A nanobody against a DUF1330 protein from Pelistega ratti

Target, a DUF1330 domain-containing protein (possibly one domain of it): MAAYIVMHIEVSNPAQYEQYKVLSSLAMKAHDAKILVRGGEEIVLEGESLKRTVIMEFPSVKAAQSFYHSSQYRRARNVREGAAKVDMCIIQGI

Starting nanobody (VHH): EVQLQASGGGLVQAGGSLRLSCAASGSISGDSLLAWYRQSPGKERELVAKSFDGYTSYADSVKGRFTISNDAAKNTVDLQMNSLKPEDTAVYYCNAFYVYTLDGVLYAVDVWGQGTQVTVSS

Predicted starting complex, target first:
Amino acid sequence: MAAYIVMHIEVSNPAQYEQYKVLSSLAMKAHDAKILVRGGEEIVLEGESLKRTVIMEFPSVKAAQSFYHSSQYRRARNVREGAAKVDMCIIQGI
Amino acid sequence: EVQLQASGGGLVQAGGSLRLSCAASGSISGDSLLAWYRQSPGKERELVAKSFDGYTSYADSVKGRFTISNDAAKNTVDLQMNSLKPEDTAVYYCNAFYVYTLDGVLYAVDVWGQGTQVTVSS
């Protein structure tokens, strides 16, 4: 059963966030993250903007956890610190 | 900028073997992701094999038959293809993705080689 990482990101330091994106791109490729959405255009239908949205598909919850806790993504997360407010979760697909 | 050169393609009978090689024109950092892709006529390019940080990954259609390896001393990434099938007929491309630092700034590089034709006759 596929699992998904869903992120909503409010960027406060764009230059620093771009550095995170360099490292996160490597981590995503290394861990077979299937990128479904990466900062695509948002059309707000109800409520407020979710800002920047990233959605990645993984073959399982365990695979998504392994990506999040990997040395490659940990390095990316360290670079992101202070540059953005991030809400991020793993959601089990059907 | 690093350039990639793929070689080793050719015509081979089903059940045969080929070894593809991808040579890099310059140094690639230690955290480079190295991959082989293929594209058959009328189909999209697909990942065949990749290597990163001692980990390898393969498409289901080639598992147990193909092996990716790299030789840091020669700056090459190779694809050993055994038990070849007509369905493996495609143009094979090598790819490197890596990150480097210049003056404290990180940059991503995504480099593609020219393809090499593999044709497997039945």
């Amino acid at each position: 059963m596929a699992a998904y990482i869903v992120m909503h990101i409010e960027v406060s330091n764009p230059a620093q966030y771009e550095q995170y994106k360099v490292l996160s791109s490597l981590a995503m490729k290394a861990h077979d993250a299937k990128i479904l959405v990466r900062g695509g255009e948002e059309i707000v239908l109800e409520g407020e903007s979710l800002k920047r949205t990233v959605i990645m598909e993984f073959p399982s919850v365990k695979a998504a956890q392994s990506f999040y806790h990997s040395s490659q993504y940990r390095r990316a997360r360290n670079v992101r610190e202070g540059a953005a407010k991030v809400d991020m979760c793993i959601i089990q697909g059907i | 900028e690093v350039q990639l050169q793929a070689s080793g393609g050719g015509l081979v009978q089903a059940g045969g073997s080929l070894r593809l090689s991808c040579a890099a024109s310059g140094s690639i950092s230690g955290d480079s992701l190295l991959a082989w892709y293929r594209q058959s006529p009328g189909k999209e390019r697909e990942l065949v094999a990749k290597s990163f940080d001692g980990y390898t990954s393969y498409a289901d259609s080639v598992k147990g038959r193909f092996t990716i390896s790299n030789d840091a001393a020669k700056n090459t990434v190779d694809l050993q293809m055994n038990s070849l099938k007509p369905e493996d007929t495609a143009v094979y491309y090598c790819n490197a993705f890596y990150v480097y630092t210049l003056d404290g700034v990180l940059y991503a590089v995504d480099v593609w080689g020219q393809g090499t034709q593999v044709t497997v006759s039945s």

The target site takes in helical residues Gln19, Val22, Leu23, Ser25, Leu26, Lys29, Ala30 and His31, loop residue Asp32, and Gln72 and Arg75 from another helical stretch. Numbering is sequential along each chain, not by an antibody scheme. All structures and binding effects here are computed, and none is measured.

Each round mutates the parent, meaning the best nanobody so far. Mutated residues always belong to the binder, and the partners they touch belong to the target.

1. What does K50Y/F97Q/Y107S do? In CDR2, Lys50 forms a salt bridge with Asp32 and a hydrogen bond to the Lys29 backbone. In CDR3, Phe97 rests on Ser25, Leu26 and Lys29, and Tyr107 grazes Val22. The change is expected to reduce affinity sharply, and no reliable binding mode emerges. Losing a charge pair and a broad nonpolar contact together may be too much.

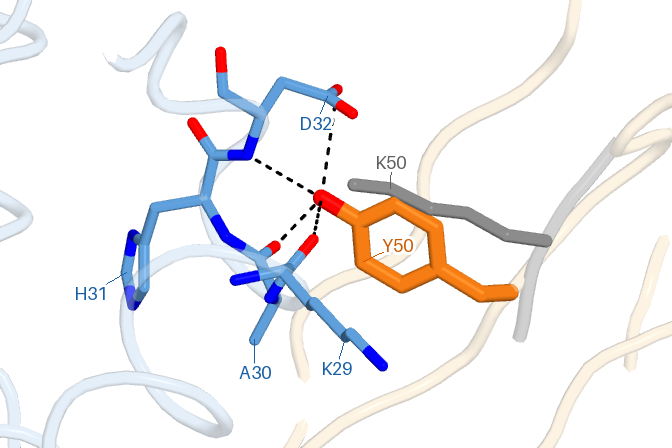
K50Y near target Lys29, Ala30 and Asp32, with the old side chain gray, the new one orange and target residues blue. The close-ups each come from a single predicted structure, whose polar contacts are dashed; some don't hold up in repeat predictions, and the text doesn't count them.

2. How does F97L/D110V fare? Phe97 spans Ser25, Leu26 and Lys29, while Asp110 in CDR3 only brushes Lys29. The variant comes out behind in the prediction. Leu97 no longer reaches Ser25, Val110 has no lasting partner, and binder Val99 loses Leu26. New CDR2 contacts apparently fail to make up for the thinner packing.

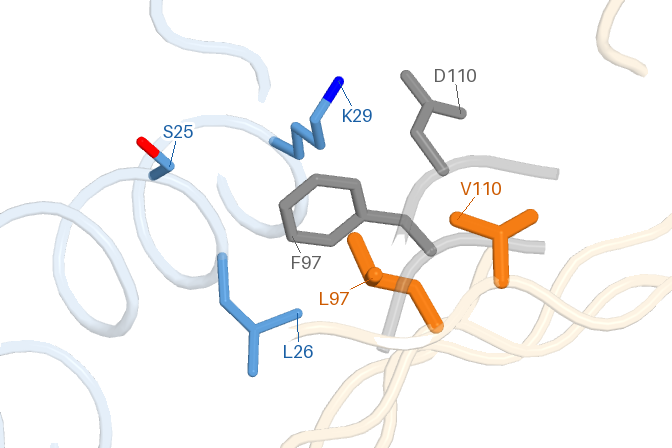
F97L/D110V with target Ser25, Leu26 and Lys29.

3. What happens with I28L/F97D/Y107H? Ile28 in CDR1 has no steady partner, Phe97 covers Ser25, Leu26 and Lys29, and Tyr107 skims Val22. Predicted affinity is essentially unchanged, and the parent stays. Asp97 keeps Leu26 and forms a salt bridge with Lys29, which may offset the packing that binder Val99 and Leu106 lose. Leu28 and His107 add no contacts.

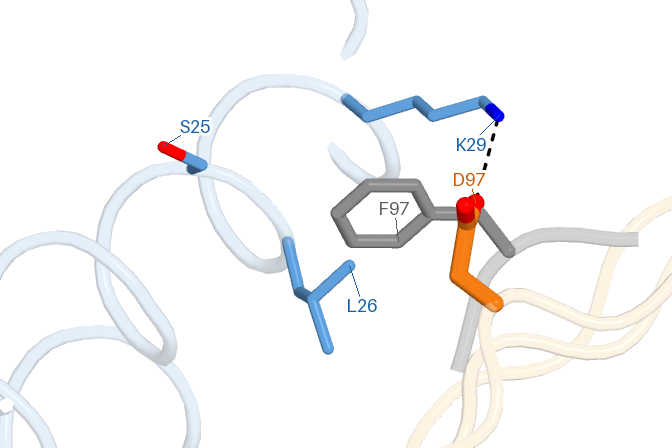
F97D with target Ser25, Leu26 and Lys29.

4. Where does D31L/F52D/F97W/A108M lead? Asp31 in CDR1 grazes Leu26, Phe52 in CDR2 lies against Leu26, Ala30 and Gln72, Phe97 covers its usual patch, and Ala108 in CDR3 brushes Val22. This is a poorer predicted binder. Asp52 pairs with Arg75 and Met108 reaches Leu26, but Leu31 touches nothing steadily and Trp97 misses Ser25. Binder positions 52 and 99 both lose Leu26, perhaps outweighing the gains.

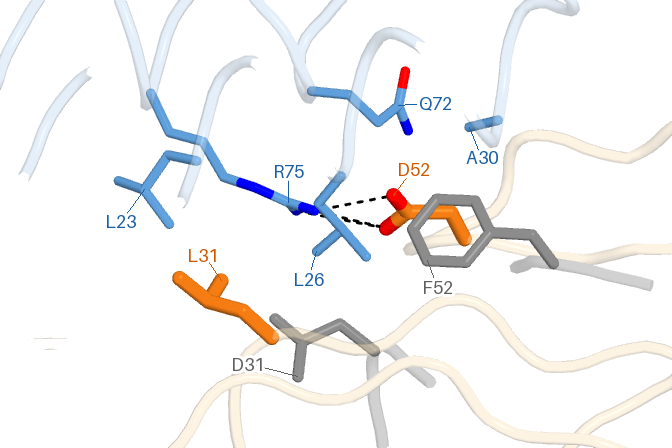
F52D/D31L with target Leu26, Ala30, Gln72 and Arg75.

5. What comes of D53E/V99S/D110R? Asp53 in CDR2 just reaches Gln72, Val99 in CDR3 sits on Val22 and Leu26, and Asp110 brushes Lys29. The variant underperforms badly in silico, with no dependable placement. Serine offers the hydrophobic patch little, and arginine may repel Lys29, though neither effect is isolated.

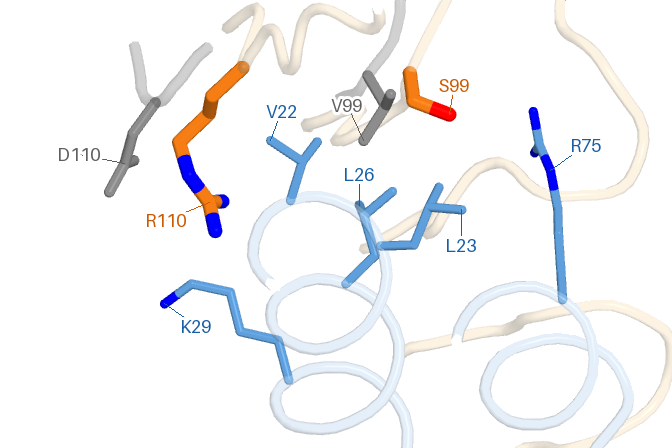
V99S/D110R near target Val22, Leu26 and Lys29.

6. How about D31S/D53N/V99Y? The two aspartates lightly touch Leu26 and Gln72 respectively, and Val99 contacts Val22 and Leu26. These mutations are expected to reduce affinity. Tyr99 adds Leu23 and a hydrogen bond to Arg75, while Ser31 and Asn53 lack steady partners. The contacts do not explain the decline, though removing two acids near Arg75 might.

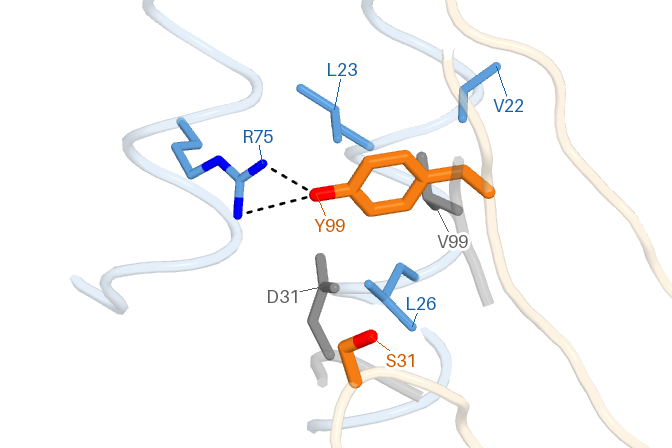
V99Y/D31S with target Val22, Leu23, Leu26 and Arg75.

7. What is the effect of F97V/V99S/L106Y? Phe97 and Val99 together cover Val22, Ser25, Leu26 and Lys29. Leu106, also in CDR3, nestles against Val22 and Leu23 and makes a backbone hydrogen bond to Gln19. The prediction puts this variant behind. Val97 misses Ser25, Ser99 makes only glancing contacts, and Tyr106 keeps the hydrogen bond but trades Val22 for Val79. Poorer coverage of the helix is the likely cost.

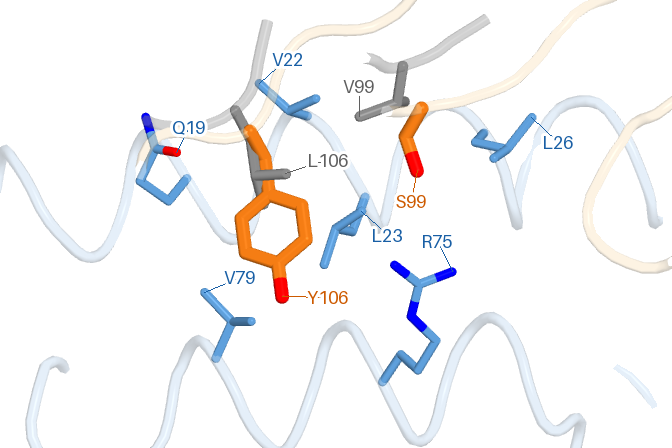
L106Y/V99S with target Gln19, Val22, Leu23, Leu26 and Val79.

8. How does D31W/K50F/V105T/Y107F compare? Lys50 bonds with Asp32 and the Lys29 backbone, whereas Asp31, Val105 (CDR3) and Tyr107 merely graze Leu26, Gln19 and Val22 respectively. It is a far poorer predicted binder, without a credible docked position. As in round 1, an aromatic ring replaces Lys50, which suggests that the charge pair matters.

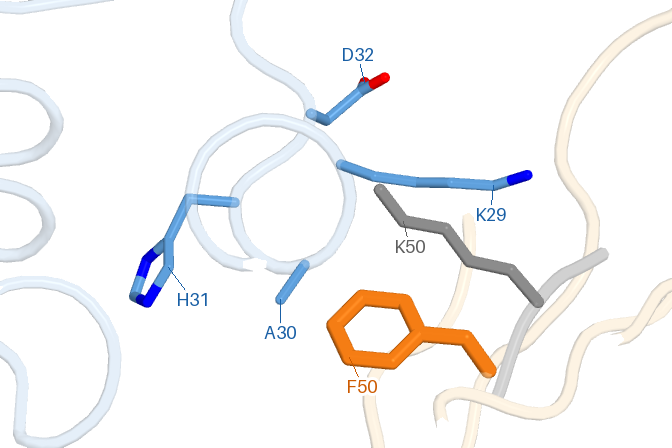
K50F near target Lys29, Ala30, His31 and Asp32.

9. What follows from L33K/F52K/F97L/L106G? Leu33 in CDR1 leans on Lys29 and Ala30, Phe52 on Leu26, Ala30 and Gln72, Phe97 on Ser25, Leu26 and Lys29, and Leu106 on Val22 and Leu23. The variant comes out far behind in the prediction, and its placement is uncertain. Two lysines near the target's Lys29 and Arg75 could be repelled, while glycine removes a packing side chain entirely.

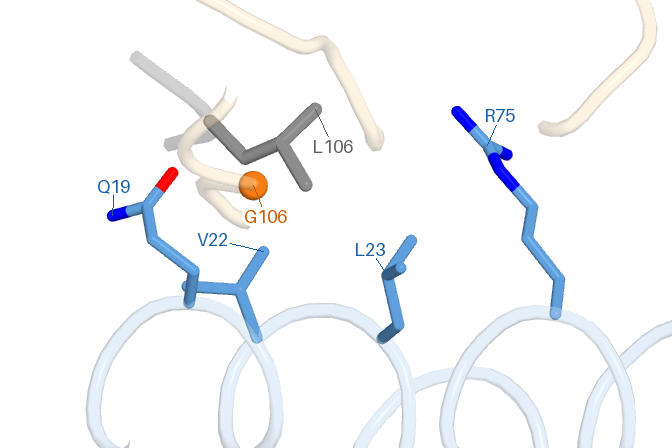
L106G near target Gln19, Val22 and Leu23, with the variant laid onto the earlier design's pose.

10. What does L33V/D53E/Y55K/Y107H bring? Leu33 contacts Lys29 and Ala30, Asp53 grazes Gln72, Tyr55 in CDR2 has no steady partner, and Tyr107 skims Val22. The set is expected to enhance affinity and becomes the parent. Val33 keeps both contacts, the longer Glu53 hydrogen-bonds to Gln72, and Lys55 and His107 add no contacts. Binder Asn95 gains a hydrogen bond to Lys29 as Lys50 loses its own. The new bonds may help, and D53E's presence in round 5 shows how much the accompanying mutations matter.

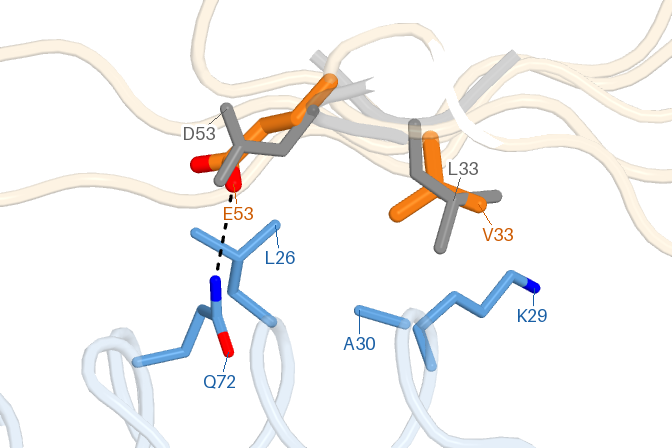
L33V/D53E with target Lys29, Ala30 and Gln72.

11. How does G30S/F52V/V105L do? Gly30 in CDR1 has no steady partner, Phe52 lies against Leu26, Ala30 and Gln72, and Val105 just reaches Gln19. The variant outperforms the parent in silico and replaces it. Ser30 stays free, Val52 keeps only Ala30, Leu105 settles against Gln19, and binder Tyr37 hydrogen-bonds to Lys29. A smaller residue at 52 and a longer one at 105 may seat the loops better.

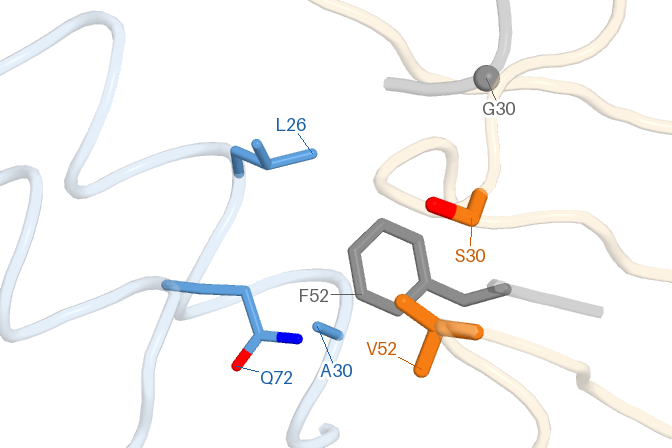
F52V/G30S with target Leu26, Ala30 and Gln72.

12. What about D31V/S32A in CDR1? Asp31 now forms a salt bridge with Arg75, and Ser32 has no lasting contact. The pair comes out behind in the prediction. Ala32 gains Leu26, but Val31 has no steady partner and binder Tyr37 loses its bond to Lys29. Giving up the Arg75 bridge with nothing to replace it is a plausible cause.

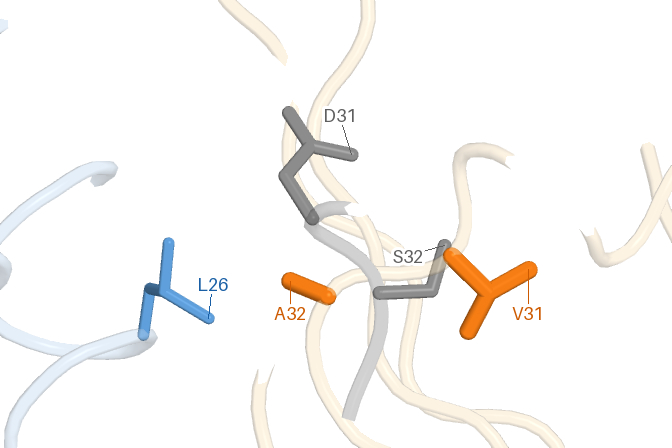
D31V/S32A near target Leu26, with the old binder laid onto the new pose.

13. Where does V33M/N95F/L105V/L106E land? Val33 rests on Lys29 and Ala30, Asn95 in CDR3 hydrogen-bonds to Lys29, Leu105 meets Gln19, and Leu106 covers Val22 and Leu23. A large reduction in affinity is expected, and no trustworthy pose is found. Phenylalanine cannot make the asparagine's side-chain bond, and glutamate probably suits the hydrophobic patch poorly.

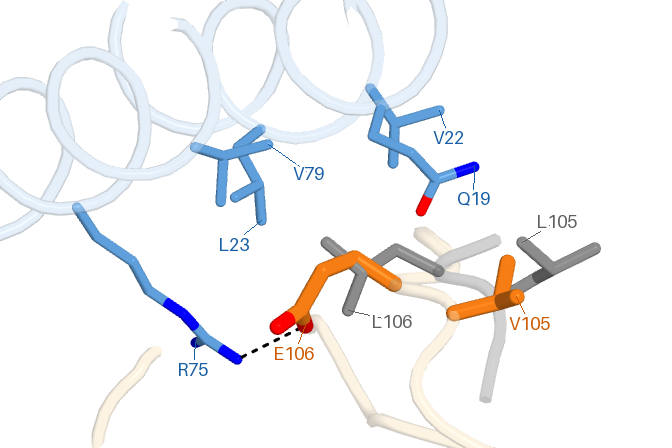
L106E/L105V near target Gln19, Val22 and Leu23.

14. What results from V33M/E53Q/S57R/A108D? Val33 contacts Lys29 and Ala30, Glu53 bonds to Gln72, Ser57 in CDR2 brushes Asp32, and Ala108 brushes Val22. This is a much poorer predicted binder, with no convincing pose. Methionine, shared with round 13, may crowd position 33, and Asp108 would put a charge beside Val22.

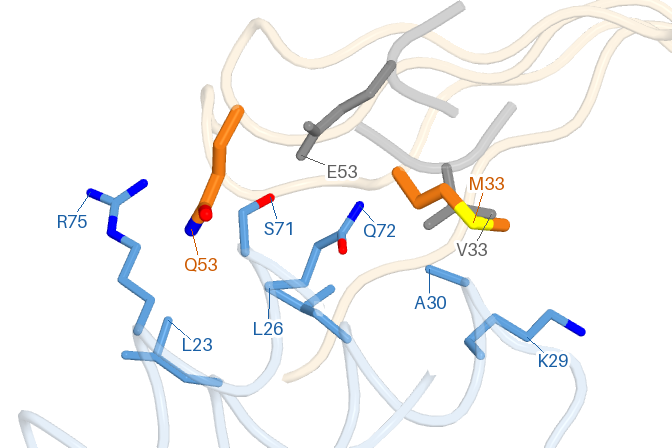
V33M/E53Q near target Lys29, Ala30, Gln72 and Arg75.

15. What does S29P/D31V change? In CDR1, Ser29 has no steady partner and Asp31 pairs with Arg75. The variant comes out ahead in the prediction and becomes the parent. Pro29 makes no lasting contact and Val31 only grazes Leu26 and Arg75, but binder Glu53 takes over the salt bridge. Binder Val52 gains Gln72 and Leu106 gains Gln19, while Tyr37 loses Lys29. Since round 12 also has D31V, its partner mutation seems decisive, with proline perhaps reshaping the loop.

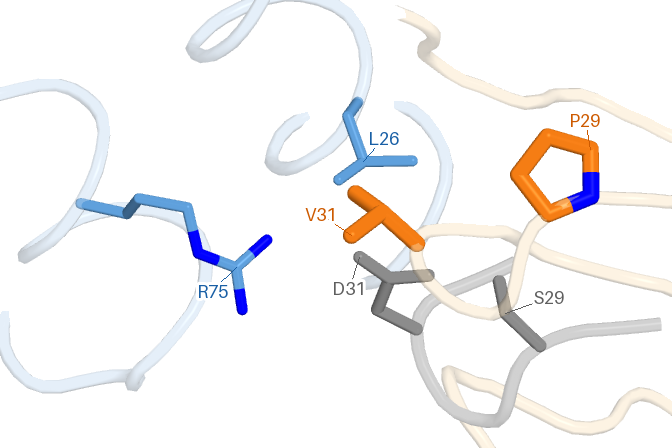
D31V/S29P with target Leu26 and Arg75.

16. How does V31D/E53S/L106H turn out? Val31 grazes Leu26 and Arg75, Glu53 bonds with Gln72 and Arg75, and Leu106 contacts Gln19, Val22 and Leu23. The variant underperforms in silico. Asp31 regains Arg75 and His106 keeps the leucine's contacts, but Ser53 holds neither partner. Binder Val52 loses Gln72, and Asp110 loses a salt bridge that the parent makes with Lys29. These losses probably outweigh the restored bridge and binder Tyr37's renewed bond to Lys29.

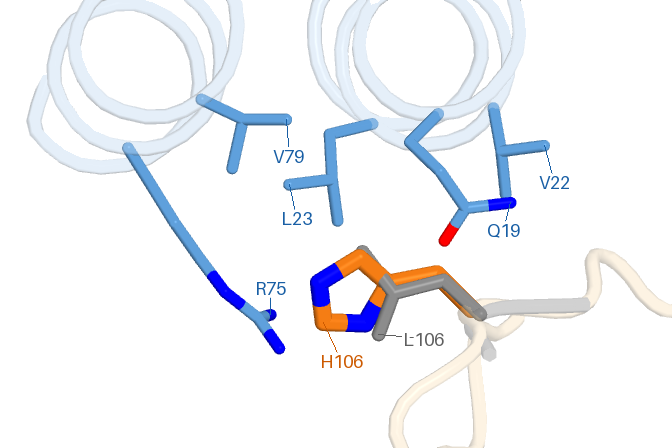
L106H with target Gln19, Val22 and Leu23.

17. What does S32N/E53V/F97L/L105F do? Ser32 brushes Leu26, Glu53 holds Gln72 and Arg75, Phe97 spans Ser25, Leu26 and Lys29, and Leu105 meets Gln19. It is expected to reduce affinity greatly. Asn32 and Phe105 keep the old contacts, but Val53 loses both partners, Leu97 misses Ser25, and binder Val33 shifts from Lys29 to Leu26. Weakening two parts of the interface at once is the likely explanation.

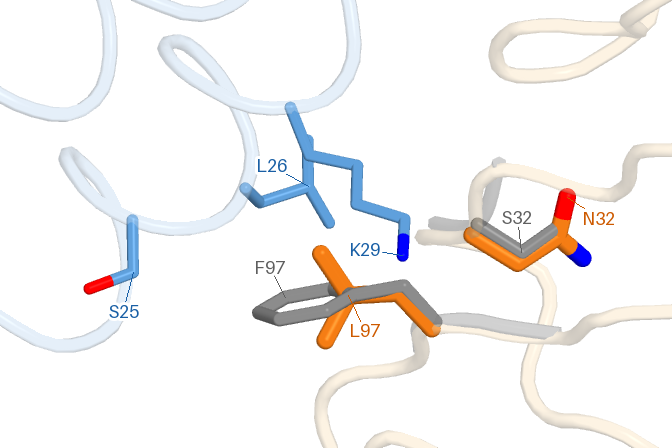
F97L/S32N with target Ser25, Leu26 and Lys29.

The best design is that of round 15, a far better predicted binder than the start, with a confidently modelled interface. It carries S29P/G30S/D31V/L33V/F52V/D53E/Y55K/V105L/Y107H.

Its sequence: EVQLQASGGGLVQAGGSLRLSCAASGSIPSVSVLAWYRQSPGKERELVAKSVEGKTSYADSVKGRFTISNDAAKNTVDLQMNSLKPEDTAVYYCNAFYVYTLDGLLHAVDVWGQGTQVTVSS

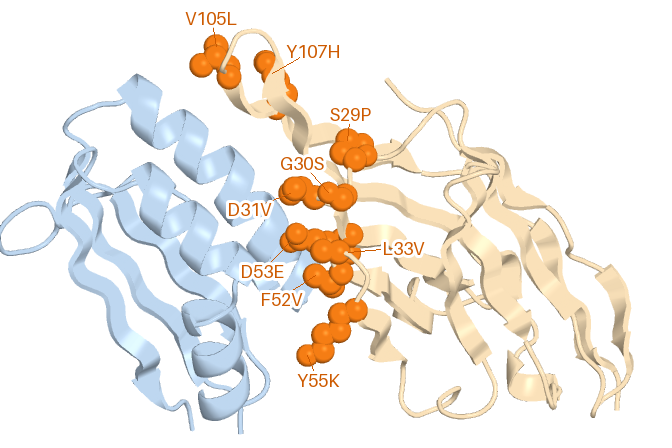
The final complex, with the target pale blue, the binder pale orange and side chains that differ from the start as orange spheres.

What does this target want from a binder? The predictions favor nonpolar CDR3 side chains along the helix: Phe97 on Ser25, Leu26 and Lys29, Val99 on Val22, Leu23 and Leu26, Leu105 on Gln19, and Leu106 on Gln19, Val22 and Leu23, with its backbone bond to Gln19. Compact valines at binder positions 33 and 52 suit the target's Ala30.

Around that core they favor complementary polar groups: binder Lys50 for Asp32 and the Ala30 backbone, Glu53 for Gln72 and Arg75, and Asn95 and Asp110 for Lys29. Pro29 in the binder may help indirectly.

They disfavor aromatics at binder position 50, methionine or lysine at 33, serine at 99, replacing Leu106, and losing the acid at 53. Of the replacements for Phe97, only aspartate appears in a variant that holds level. Every round combines mutations, so each of these preferences is an inference.